Interviewer: What surface does the binder cover on this target, an ImmA/IrrE family metallo-endopeptidase from Bacillaceae? These are the starting sequences.

Target: MRSIETSQLLKVALDEGIVIEYWDFPPPLEAVYLFEPGLPPNIGLSKRILETPAYFRCVLAEELGHHFTTVGPCISRQTMSYHERLNVSKVEYKAMKWAAEFLIPFKDIKRAVLWECYWTQYHLAEYFDVTLEMIKFRLGLPDVIELVKYTKAAKYG

Starting binder: MSSALSLINRLAKRGDDERAQAVKEEIKAAMQRLFNALGATLAKLQEGEENGEGISEEEAEELIEEIAETLRESIRSIVEKYEEELEREQ

Designer: It covers several strands and their neighboring loops, where aromatic, aliphatic and proline side chains lie among charged ones. The binder is a 90-residue miniprotein that meets this surface with three helices. All structures here are computed, and each change in binding reflects how a prediction model rates that variant's interface, with nothing measured.

Interviewer: What happens with Q to M at position 46 and E to Q at position 49?

Designer: Both are in the binder's helix 2, where Q46 grazes target P28 and E49 forms a salt bridge with target R85. The mutant comes out level in the prediction, so the starting design remains the incumbent, the best so far. M46 rests against P28, while Q49 has no steady partner. Either both changes matter little or they cancel.

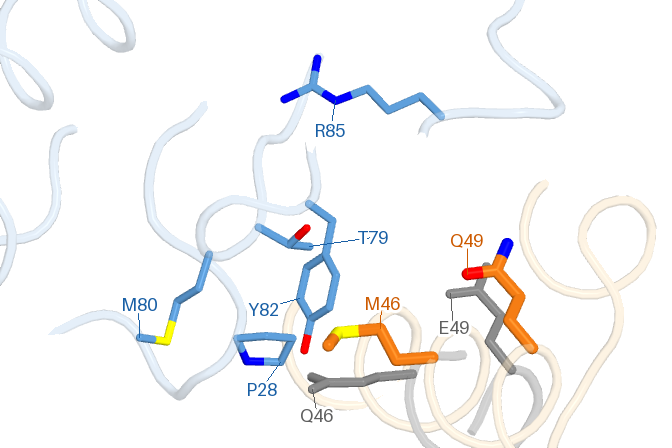
Q to M at position 46 and E to Q at position 49 near target P28 and R85, with old side chains gray, new ones orange and target residues blue. Here and below, any dashes link polar atoms that lie close in one sampled model; the text counts only contacts that most of the models share.

Interviewer: What about L to N at position 5 and R to Y at position 72?

Designer: L5, in helix 1, touches target P40 and makes a backbone hydrogen bond with target G38. R72, in helix 3, forms a salt bridge with target E36. This mutant underperforms in silico and is dropped. N5 has no lasting contact, and Y72 lies against target E36 and L39 without the charge pairing. Binder Q46 gains target P28, but binder I27 loses target L39. The missing salt bridge is a plausible cost, though either mutation could be responsible.

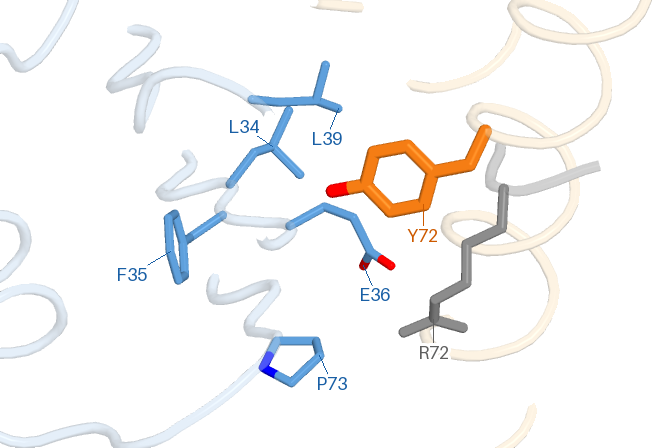
R to Y at position 72, with target L34, E36 and L39.

Interviewer: And S to F at position 2 with E to D at position 61?

Designer: S2, in the binder's opening loop, has no steady contact, and E61, in helix 3, pairs with target R77. The prediction is essentially unchanged, and the incumbent stays. F2 finds no partner, while the shorter D61 still reaches R77, so the chemistry at the interface is much the same.

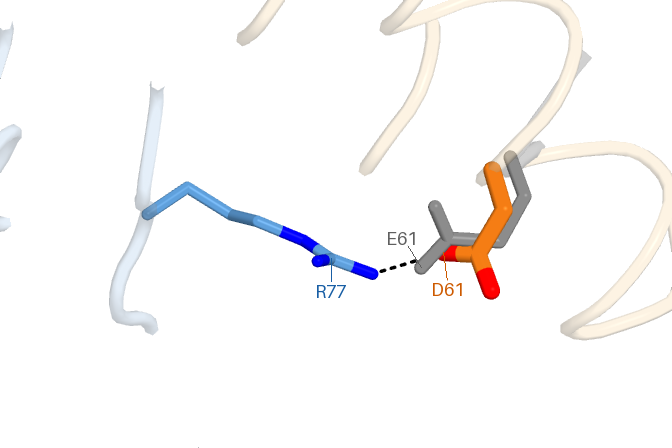
E to D at position 61, beside target R77.

Interviewer: How does S to R at position 2 fare with A to L at position 43?

Designer: S2 lacks a stable partner, and A43, in helix 2, only brushes target P27 and P28. The mutant ties with the incumbent in silico and is set aside. R2 stays unengaged. L43 settles against P28, but more hydrophobic contact at this edge apparently adds little.

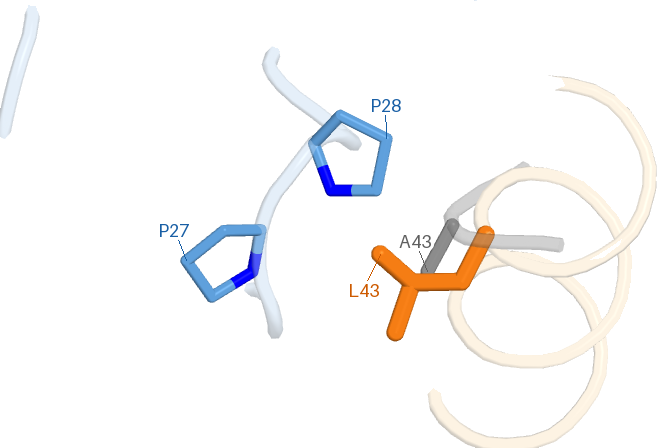
A to L at position 43, near target P27 and P28.

Interviewer: What comes of A to L at position 68 and L to V at position 71?

Designer: In helix 3, A68 sits against target I75 and L71 against target L34. Together the mutations are predicted to destabilize the complex, so neither is kept. L68 touches target P73 instead, V71 loses steady contact, and binder E61 and I64 both let go of target R77. Adding bulk at one position and shortening the other probably shifts how the helix sits.

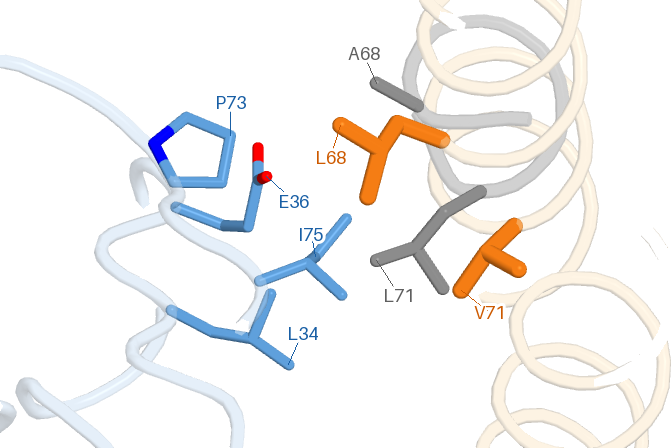
A to L at position 68 and L to V at position 71, with target L34, P73 and I75.

Interviewer: Take I to V at position 64 and R to I at position 72.

Designer: Binder I64 leans on target R77, and binder R72 pairs with target E36. The mutant comes out far behind in the prediction and is discarded. The model cannot place it with confidence, so there are no new contacts to interpret. Trimming one side chain and removing the other's charge may loosen helix 3 at both sites.

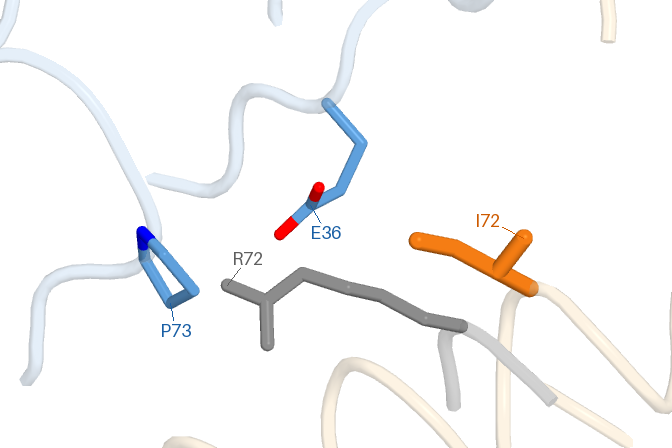
R to I at position 72, near target E36 and P73.

Interviewer: What about L to A at position 5 and E to A at position 61?

Designer: L5 touches target P40 and bonds to the G38 backbone, while E61 pairs with target R77. Predicted stability is about the same, leaving the incumbent in place. A5 keeps the backbone bond, which needs no particular side chain, but loses P40. A61 has no steady contact. Both the leucine and this salt bridge therefore look dispensable.

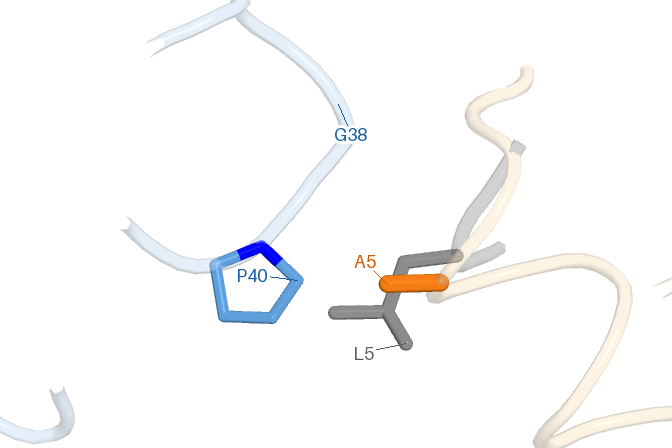
L to A at position 5, beside target G38 and P40.

Interviewer: And A to R at position 4 with L to V at position 5?

Designer: In helix 1, A4 skims target G38 and L39, and L5 holds G38 and P40. This one runs even with the incumbent in silico and is not retained. R4 only grazes L39, and V5 only grazes P40, without the backbone bond. That suggests the start of helix 1 tolerates a looser fit.

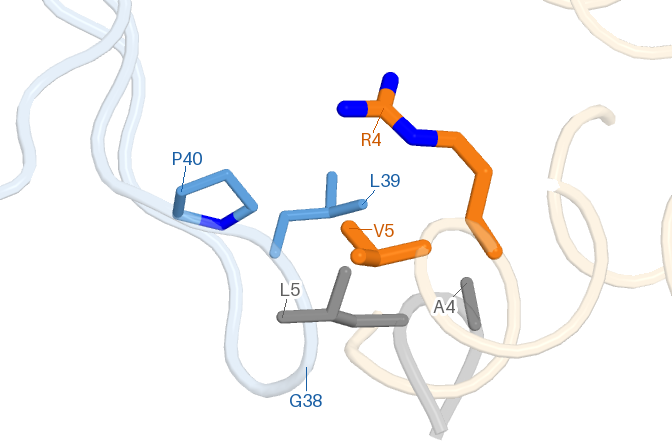
A to R at position 4 and L to V at position 5, with target G38, L39 and P40.

Interviewer: How about F to M at position 35 and I to P at position 64?

Designer: F35, in helix 2, nestles among target W23, F25 and V32, and I64 lies against target R77. The mutant underperforms badly in silico, and the incumbent stands. No reliable binding arrangement emerges. Methionine lacks the flat ring that suits an aromatic patch, and proline tends to disrupt a helix, so either could explain the result.

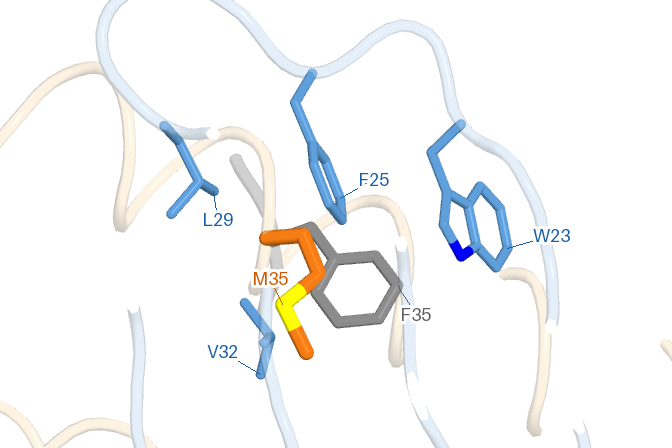
F to M at position 35, with target W23, F25 and V32.

Interviewer: What follows from L to F at position 42 and A to V at position 43?

Designer: Binder L42, in helix 2, touches target P28, L29, R77 and T79, while A43 brushes target P27 and P28. The pair comes out behind in the prediction and is left out. F42 keeps L29 and R77 but loses P28 and T79, V43 still only brushes the prolines, and binder E61 loses its salt bridge. A rigid ring may fit here less well than leucine, though valine, a poorer helix former than alanine, could contribute.

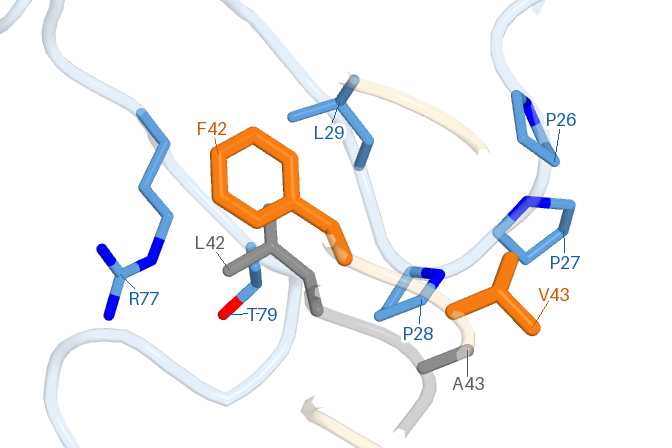
L to F at position 42 and A to V at position 43, with target P28, L29, R77 and T79.

Interviewer: What about L to E at position 5 and G to A at position 39?

Designer: L5 contacts target G38 and P40. Binder G39, in helix 2, sits lightly against the target loop from P26 to L29. The mutations are predicted to stabilize the complex, and this mutant becomes the incumbent. A39 fits against target P26 and L29. E5 keeps P40 but loses the backbone bond, while binder S2 now touches target G38 and L39 and hydrogen-bonds to the G38 backbone. Alanine's methyl group plausibly fills a small gap and steadies the helix, but its effect cannot be separated from that of E5.

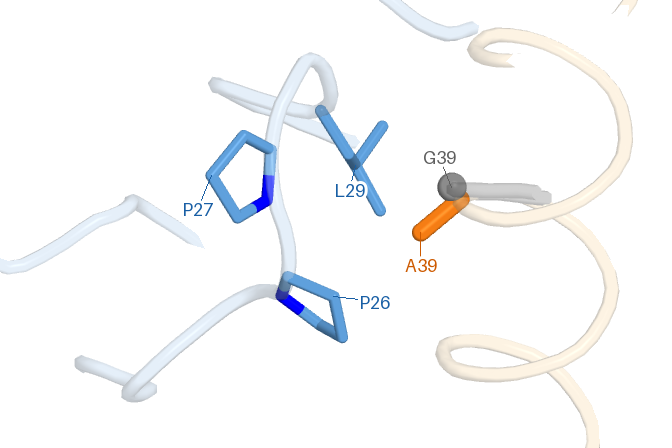
G to A at position 39, beside target P26, P27 and L29.

Interviewer: And R to E at position 10 with Y to F at position 82?

Designer: Neither binder R10, in helix 1, nor binder Y82, in helix 3, has a steady target contact. The mutant draws level in the prediction, so the incumbent is unchanged. The new residues also stay off the interface. Binder S2 releases the target as S3 and E5 engage target G38, which suggests that this end has several comparable arrangements.

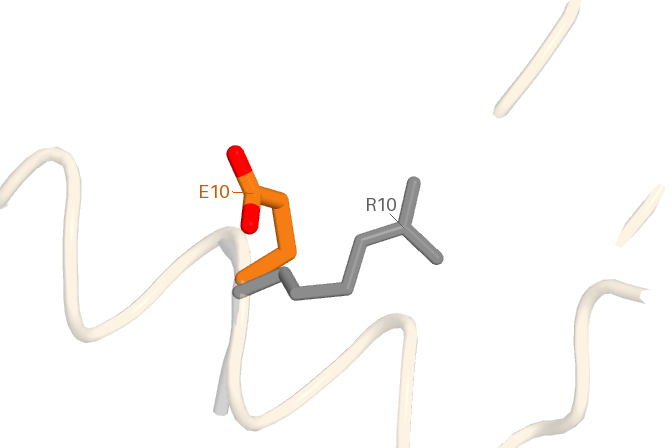
R to E at position 10, with no target residue close enough to be drawn.

Interviewer: How does F to L at position 35 fare with A to S at position 43?

Designer: F35 contacts target W23, F25 and V32, and A43 grazes target P28. A large destabilization of the complex is predicted, and the mutations are dropped. The model finds no dependable placement for the binder. Since both mutants lacking F35 fall far behind, the missing ring is the likelier cause, although neither changes it alone.

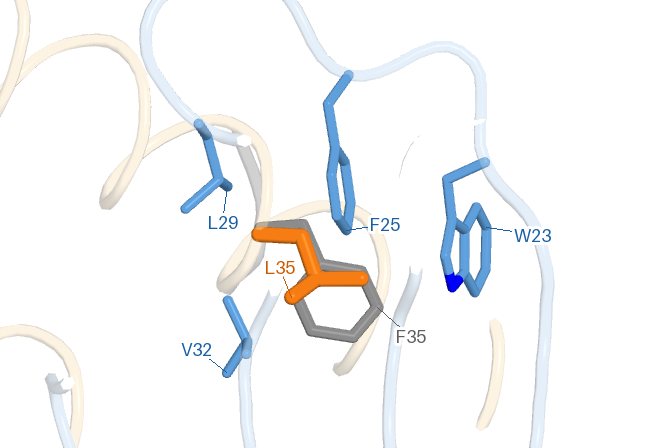
F to L at position 35, with target W23, F25 and V32.

Interviewer: What happens with E to K at position 57 and I to M at position 75?

Designer: Both are in helix 3. E57 has no regular partner, and binder I75 rests on target G38 and L39. This mutant underperforms the incumbent in silico and is not carried forward. K57 just reaches target N87. M75 keeps L39 but loses G38, and binder M31 loses L39. Flexible methionine may support this loop less well than branched isoleucine, though the charge reversal could also matter.

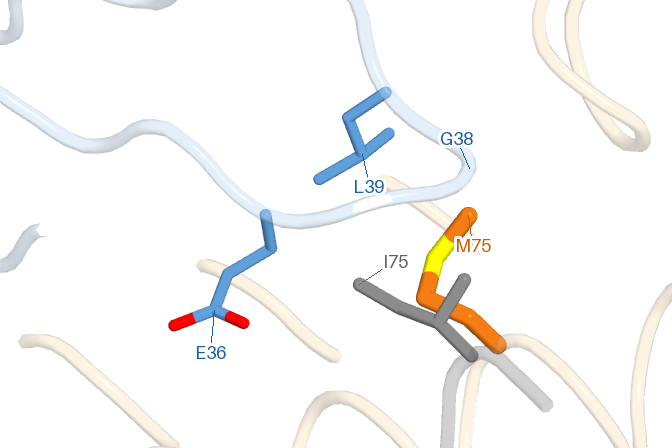
I to M at position 75, near target E36, G38 and L39.

Interviewer: And K to R at position 28 with M to K at position 31?

Designer: In the incumbent's helix 2, K28 only skims target E21 and W23, while M31 touches target L39 and N42. The mutant comes out ahead in the prediction and takes over as incumbent. R28 lies against W23. K31 also meets W23, forms a salt bridge with E21 and hydrogen-bonds to N42, and binder R72 gains target P37. Lysine probably suits this mixed surface because its carbon chain can cover the tryptophan while its charged tip reaches polar partners. R28 may share the credit.

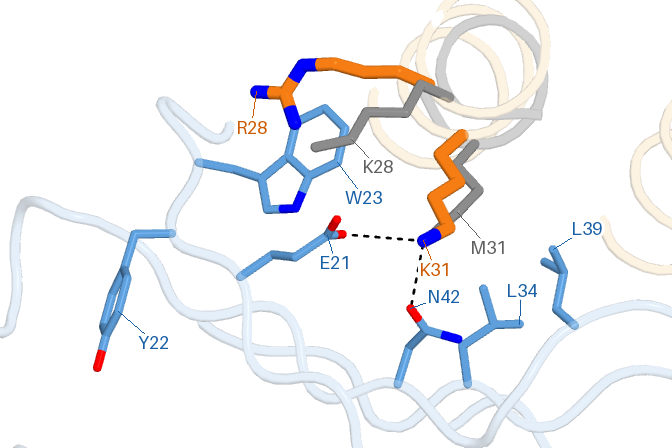
M to K at position 31 and K to R at position 28, with target E21, W23 and N42.

Interviewer: Which design is best overall?

Designer: That one, which carries L to E at position 5, K to R at position 28, M to K at position 31 and G to A at position 39. It far outperforms the starting design in silico, and its interface is modelled with confidence.

Final binder: MSSAESLINRLAKRGDDERAQAVKEEIRAAKQRLFNALAATLAKLQEGEENGEGISEEEAEELIEEIAETLRESIRSIVEKYEEELEREQ

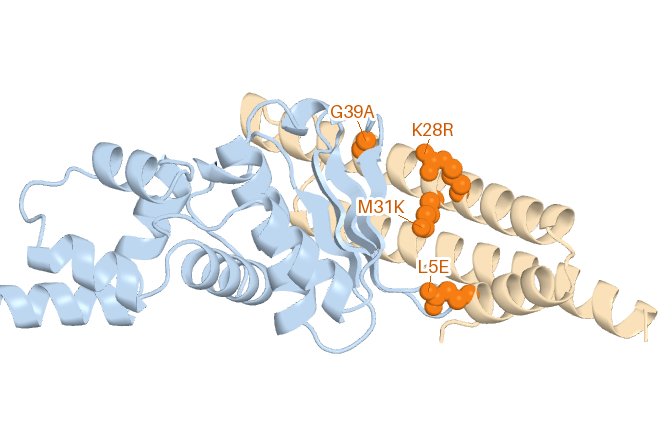
The final complex, with the target pale blue, the binder pale orange and side chains that differ from the start as orange spheres.

Interviewer: What does this target want from a binder?

Designer: The predictions favor a hydrophobic center with well-placed charges around it, though paired mutations leave each residue's role an inference. On helix 2, that means aromatic F35 against target W23, F25 and V32, small A39 against target P26 and L29, and L42 against target P28 and R77. Long, positive side chains at binder positions 28 and 31 suit the patch around target W23 and E21.

On helix 3, they favor I64 against target R77, small A68 against target I75, L71 against target L34, positive R72 beside target E36, and I75 against target G38 and L39. The binder's N-terminal end and the charge at position 61 look more forgiving, and extra contact with target P28 from position 43 or 46 shows no clear benefit. The changes to avoid are those found in mutants that fall behind in the prediction, especially losing the ring at 35 or the charge at 72, putting a ring at 42, shortening 64 or 71, enlarging 68, and placing proline within helix 3.